# Mutating a minibinder against a ferritin-like domain protein

The target is a ferritin-like domain protein from Bythopirellula.

Target sequence: MSQLSLYHLLNQLLGVVGKSFPQYIRYSRPYLPPGSEAISETIEAIVHDQDVLAERIGQLLIDAEAPLRSGEFPMEYTDTHDLSIDYQLKAAIGYQEQDIDSIRGLIEQLQSYPEAKALAEEALGMAKGHLESLQEVVPAGSSAT

Starting binder: HHLSPRERERERERRKKKERTIMRIKLNIDWLEFELRLLEKAGKPKYDEFKREIREEIRRDYEELERVEREP

Structure prediction before any mutation:
Amino acid sequence: MSQLSLYHLLNQLLGVVGKSFPQYIRYSRPYLPPGSEAISETIEAIVHDQDVLAERIGQLLIDAEAPLRSGEFPMEYTDTHDLSIDYQLKAAIGYQEQDIDSIRGLIEQLQSYPEAKALAEEALGMAKGHLESLQEVVPAGSSAT
Amino acid sequence: HHLSPRERERERERRKKKERTIMRIKLNIDWLEFELRLLEKAGKPKYDEFKREIREEIRRDYEELERVEREP
Repeated sequence: MSQLSLYHLLNQLLGVVGKSFPQYIRYSRPYLPPGSEAISETIEAIVHDQDVLAERIGQLLIDAEAPLRSGEFPMEYTDTHDLSIDYQLKAAIGYQEQDIDSIRGLIEQLQSYPEAKALAEEALGMAKGHLESLQEVVPAGSSAT
Repeated sequence: HHLSPRERERERERRKKKERTIMRIKLNIDWLEFELRLLEKAGKPKYDEFKREIREEIRRDYEELERVEREP
């Protein structure tokens, strides 16, 4: 696999981590009814973890003198703007599952690059933990596992 | 002031489009500021022109944001 393919995969990882639905929620500022402190804390914790990892991925690209080209936020996230926080949390779980699948695909493509693969594996573990955190604050009856 | 159901739906769609545009601009500014911070932390002179380009894009994005927010 070429050096260009490595930088492309790292930029894809950077986009998944740094341009996620929780990052969108931080900026969209949906209405949070009184007593929503657990939801707010969960989103802030997820965003903080993502910011730390995104900086590490970005720094790796900068140190390699590679371009930062992670793409744009998915514009479909704005379709949730007028919806209740409950519906937005349900959407967040769905997008988190998609992100987990995307990271798994990146890990398979990074087999020849142990450092980048390890970083993607860290992102996967983080994303799985974040999925569990989101499931804990979503209203009862939407994820009855 | 009372709008018809069809007029309310058109106003809601126009407001959604405006809000979507505002969010796109704000998210782009945030990303550019993140990228700028990384390049500043690297501290290499080879990035000086690239950093200037990013600062100018941020400035243009803030101008666009102000313009869009003034629209009815």

All structures and binding changes here are computed predictions, not laboratory measurements.

## Trial 1: D30G

Following D30G, the target is predicted to be bound better than by the starting design. Binder Asp30, in the first helix, hydrogen-bonds to target Tyr27; glycine only grazes that ring. Meanwhile binder Arg37 gains a salt bridge to target Glu55. Desolvating an acid against the ring may cost more than the hydrogen bond repays. This variant becomes the parent.

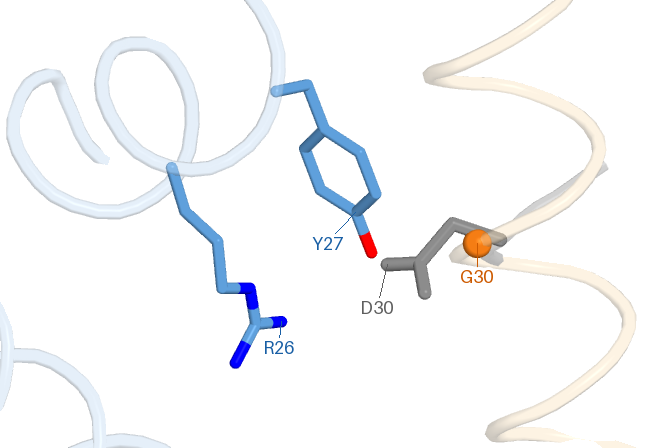
D30G near target Arg26 and Tyr27, with the old side chain gray, the new one orange and target residues blue. Each close-up shows one of several predicted models, with close polar atoms joined by dashes; a bond that most other predictions lack is treated as absent in the text.

## Trial 2: F50K

With F50K introduced, predicted affinity rises. Neither side chain at this second-helix position touches the target consistently, and binder Leu39 loses contact with target Ile62, so the contacts do not explain the gain. F50K is kept.

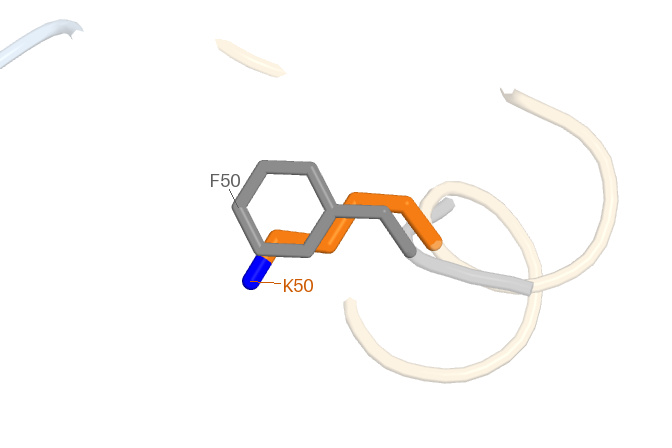
F50K, with no target residue close enough to draw.

## Trial 3: R24Y

Predicted binding after R24Y is reduced. Binder Arg24 has no persistent contact, whereas tyrosine hydrogen-bonds to target Glu72 and rests against Met75. Binder Glu19 loses target His81, but other contacts form, leaving no clear cause. The parent stays.

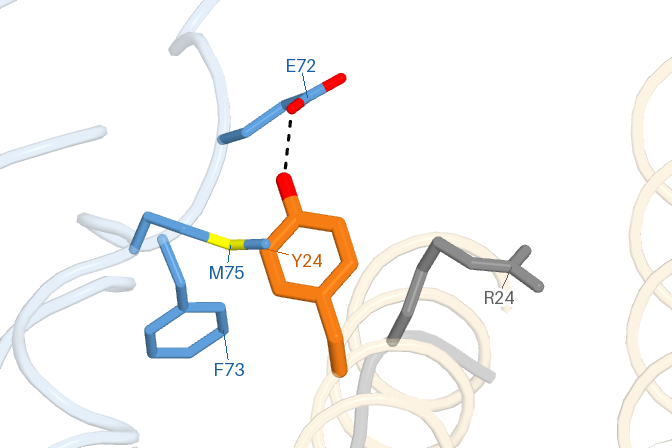
R24Y with target Glu72, Phe73 and Met75.

## Trial 4: E19R, L27Y, F34W, K41L

Modelled binding deteriorates sharply versus the parent. Binder Arg19 gains a salt bridge to target Asp82, and the tyrosine at binder position 27 keeps leucine's aromatic partners. However, binder Trp34 loses phenylalanine's contact with target Glu55, and Leu41 cannot keep lysine's salt bridge to it. Those losses may matter, though no mutation is isolated. All are dropped.

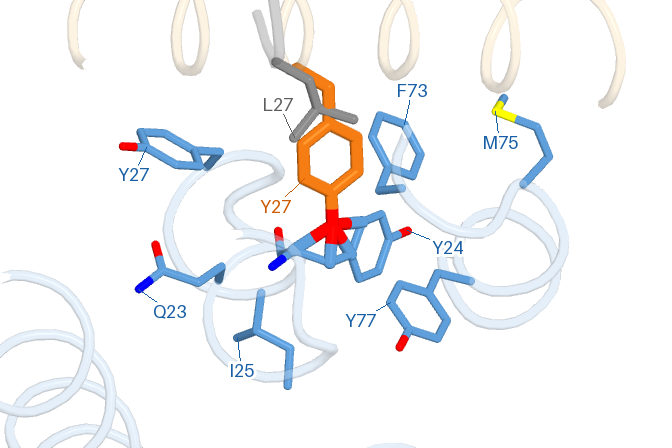
L27Y among target residues including Tyr24, Tyr27, Phe73 and Met75.

## Trial 5: L27S

The L27S variant is predicted to bind worse. Binder Leu27 lies against target Tyr27 and Phe73, while serine reaches only Phe73. In this parent, the smaller, polar side chain probably leaves the aromatic patch less well covered. The parent stays.

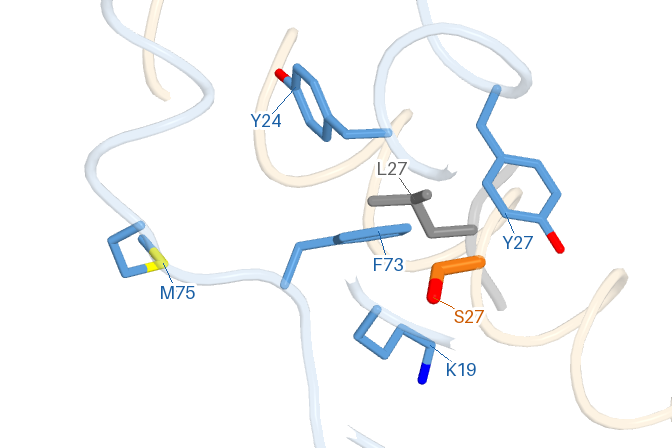
L27S with target residues including Tyr24, Tyr27 and Phe73.

## Trial 6: K41R

Following K41R, the target is expected to be bound about as well as by the parent. Both side chains form a salt bridge to target Glu55 from late in the binder's first helix, so either positive group seems adequate. Lys41 stays.

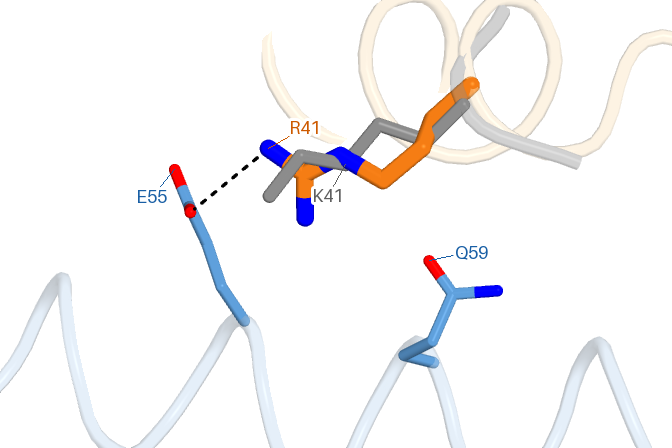
K41R with target Glu55 and Gln59.

## Trial 7: R15E, M23L, K26D, F34L

With these mutations introduced, predicted affinity falls steeply. Binder Leu23 preserves methionine's contacts, but Glu15 loses a faint touch on target Asp82, and Asp26 withdraws from target Tyr27. Binder Leu34 keeps target Glu55 while losing Leu14 and Ala54. Leucine may be too small for that patch, though the blame cannot be apportioned. None is kept.

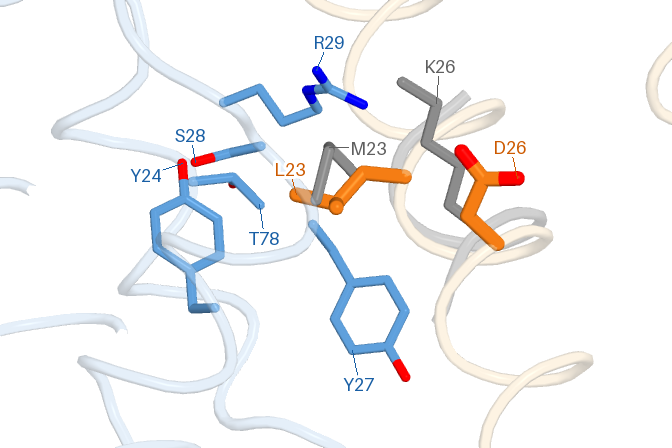
M23L and K26D with target residues including Tyr24, Tyr27, Ser28 and Arg29.

## Trial 8: E35K, L38K, K41R, A42R

Predicted binding after these mutations is greatly reduced, and the binder cannot be placed reliably. In the parent, binder Glu35 meets target Leu68, Leu38 covers the target helix from Glu55 to Ile62, and Ala42 skims Gln59 and Ile62. K41R alone is neutral, which points to the other changes, perhaps through crowding positive charge against partly nonpolar surface. The parent stays.

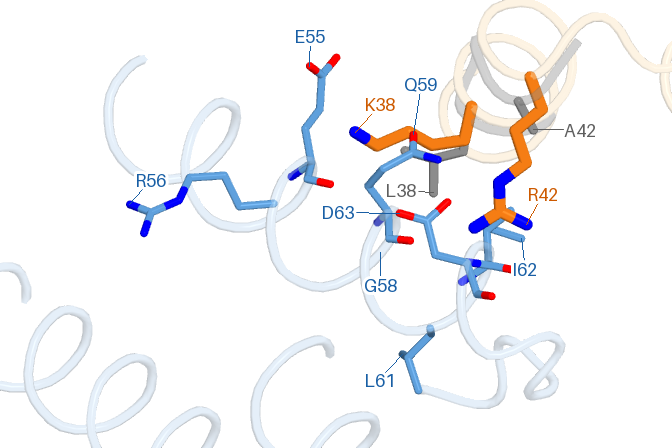
L38K and A42R, laid onto the parent's pose, with target residues including Glu55, Gly58, Gln59 and Ile62.

## Trial 9: R24Y, L32N

Modelled binding deteriorates versus the parent. Binder Tyr24 again meets target Met75, now without the hydrogen bond to Glu72. Neither leucine nor asparagine at binder position 32 engages the target. The result resembles R24Y alone, and the contacts offer no clear reason. Both are dropped.

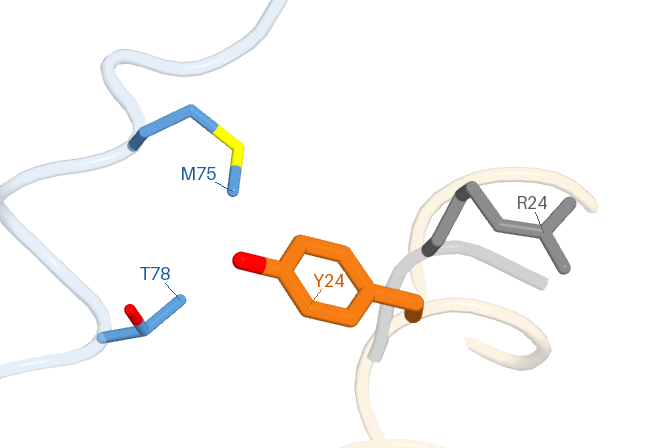
R24Y with target Met75 and Thr78.

## Trial 10: G30M, L39F

This variant is predicted to bind better. Binder Met30 reaches target Tyr27 and Phe73, where glycine offers almost nothing. Binder Phe39 turns leucine's glancing touch on target Ile62 into contact with both Ile62 and Leu68. Added nonpolar burial at either site could explain the gain. Both enter the parent.

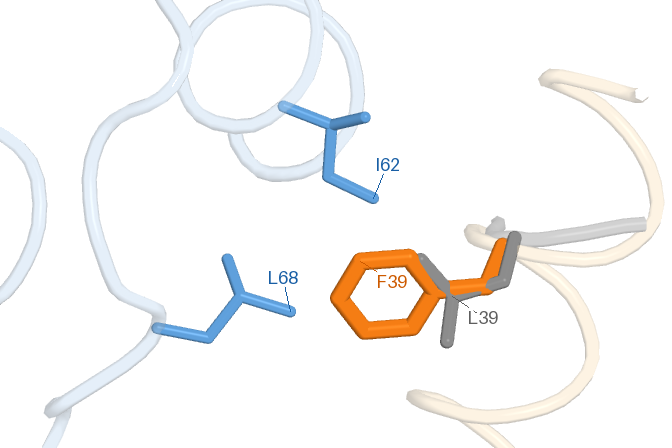
L39F with target Ile62 and Leu68.

## Trial 11: L38A, A42S

Following these mutations, the target is expected to be bound worse than by the parent. Binder Ala38 gives up leucine's contacts with target Glu55, Gly58 and Ile62, making only a backbone hydrogen bond to Gln59. Binder Ser42 is as peripheral as alanine, and Tyr47 loses its hydrogen bond to the target Ile62 backbone. Lost packing at position 38 is the likelier cause. Neither is kept.

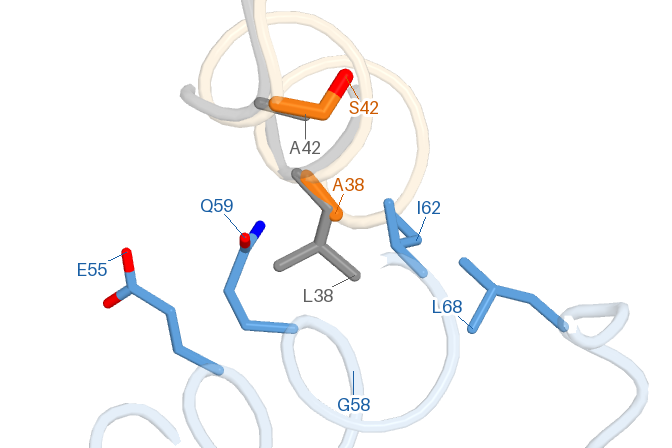
L38A and A42S with target residues including Glu55, Gly58, Gln59 and Ile62.

## Trial 12: R24Y, L27S, M30G, E35L

With these mutations introduced, predicted affinity rises. Where arginine meets only target Met75, binder Tyr24 lies against target Glu72, Phe73, Met75 and Thr78, hydrogen-bonding to Glu72 and the Phe73 backbone. Binder Ser27 trades target Tyr27 for target Tyr24, Gly30 gives up methionine's packing, and position 35 moves from target Leu68 to Ser70. Binder Asn28 and Trp31 gain hydrogen bonds to the backbone of target Phe73 and Ser70, respectively.

R24Y and L27S each lower predicted binding alone, so context matters. Smaller side chains at 27 and 30 may let the helix settle toward the target's Ser70–Phe73 loop. All four are carried forward.

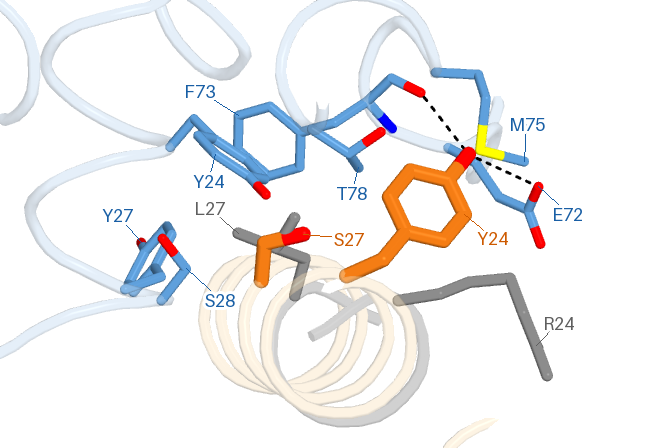
R24Y and L27S with target residues including Tyr24, Tyr27, Glu72, Phe73 and Met75.

## Trial 13: R20I, K26R, F39V, D61L

Predicted binding after these mutations is improved. Binder Ile20 adds target His81 to arginine's contact with Thr78. Binder Arg26 hydrogen-bonds to the backbone of target Ser28, which lysine only brushes, despite the like charge of target Arg29 nearby. Binder Val39 largely surrenders phenylalanine's packing, position 61 stays off the interface, and Lys16 gains a salt bridge to target Asp82. The new contacts plausibly outweigh the loss, though credit cannot be divided. This becomes the parent.

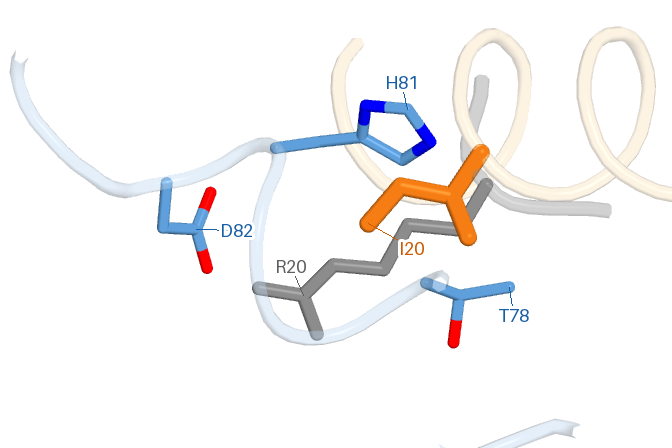
R20I with target Thr78, His81 and Asp82.

## Trial 14: G30I, A42P

Modelled binding deteriorates versus the parent. Binder Ile30 gains contact with target Tyr27, but Arg26 loses target Ser28 and Met23 loses Pro30. Binder Pro42 drops alanine's faint touch on target Ile62. Methionine at 30 appears in an earlier improvement, so bulk is not always harmful; here isoleucine may displace the helix, or proline may distort its end. Both are dropped.

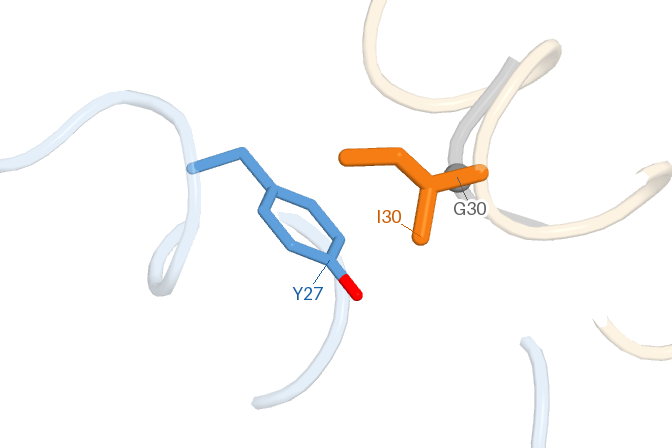
G30I with target Tyr27.

## Trial 15: K16I, N28V, F34I, K50N

This variant is predicted to bind far worse, with no dependable bound arrangement. Every replaced residue has a role in the parent: binder Lys16 pairs with target Asp82, Asn28 and Lys50 hydrogen-bond to the backbone of target Phe73 and Leu68, and Phe34 covers target Ala54 and Glu55. Disturbing these together probably removes too much support. The parent stays.

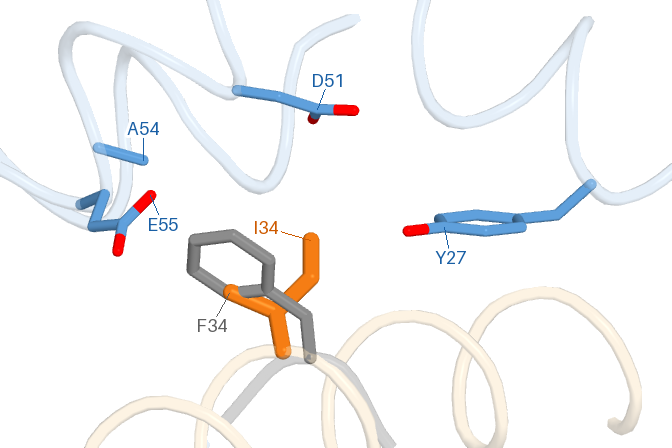
F34I with target Tyr27, Asp51, Ala54 and Glu55.

## Trial 16: R26E, N28W

Following these mutations, the target is expected to be bound worse than by the parent. Binder Glu26 removes the like-charge pairing with target Arg29 but loses the hydrogen bond to the Ser28 backbone. Binder Trp28 still touches target Glu72 but loses asparagine's bond to the Phe73 backbone. Those bonds appear to be worth more than charge relief or bulk. Neither mutation is kept.

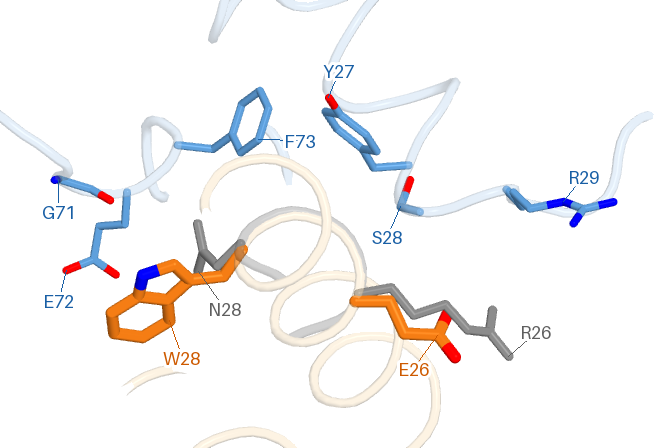
R26E and N28W with target residues including Ser28, Arg29, Glu72 and Phe73.

## The final design

The best design comes from trial 13 and is predicted to bind far better than the start, with a confidently modelled interface. It carries R20I, R24Y, K26R, L27S, D30G, E35L, L39V, F50K and D61L.

Final binder: HHLSPRERERERERRKKKEITIMYIRSNIGWLEFLLRLVEKAGKPKYDEKKREIREEIRRLYEELERVEREP

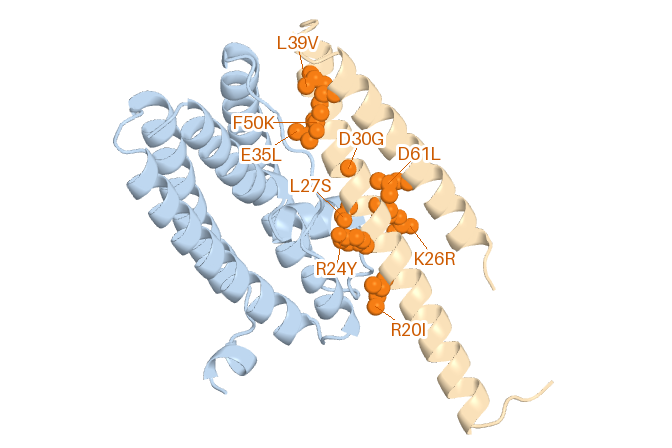
The final complex, with the target pale blue, the binder pale orange and side chains that differ from the start as orange spheres.

## What this target wants

The predictions favor a long helix with a nonpolar center. Binder Trp31, never mutated, spans target Leu14, Gly18, Lys19, Ser70 and Phe73. Binder Phe34 and Leu38 cover the target helix around Glu55, while Ile20 and Met23 meet target His81. Every variant replacing Phe34 or Leu38 fares worse, though always alongside other mutations.

Around that center, the predictions favor hydrogen-bond donors facing the target's backbone: binder Tyr24, Arg26 and Asn28, then Lys44 and Tyr47 in the loop, and Lys50. Tyr24 appears in an improvement only alongside small residues at 27 and 30. Lysines at binder positions 16 and 44 suit target Asp82 and Glu65.

The modelled results argue against aspartate at binder position 30, clustered positive charge at 35, 38 and 42, and giving up the hydrogen bonds at 26 and 28. They also caution against judging a mutation by added contacts alone, since its predicted effect can depend on its neighbors.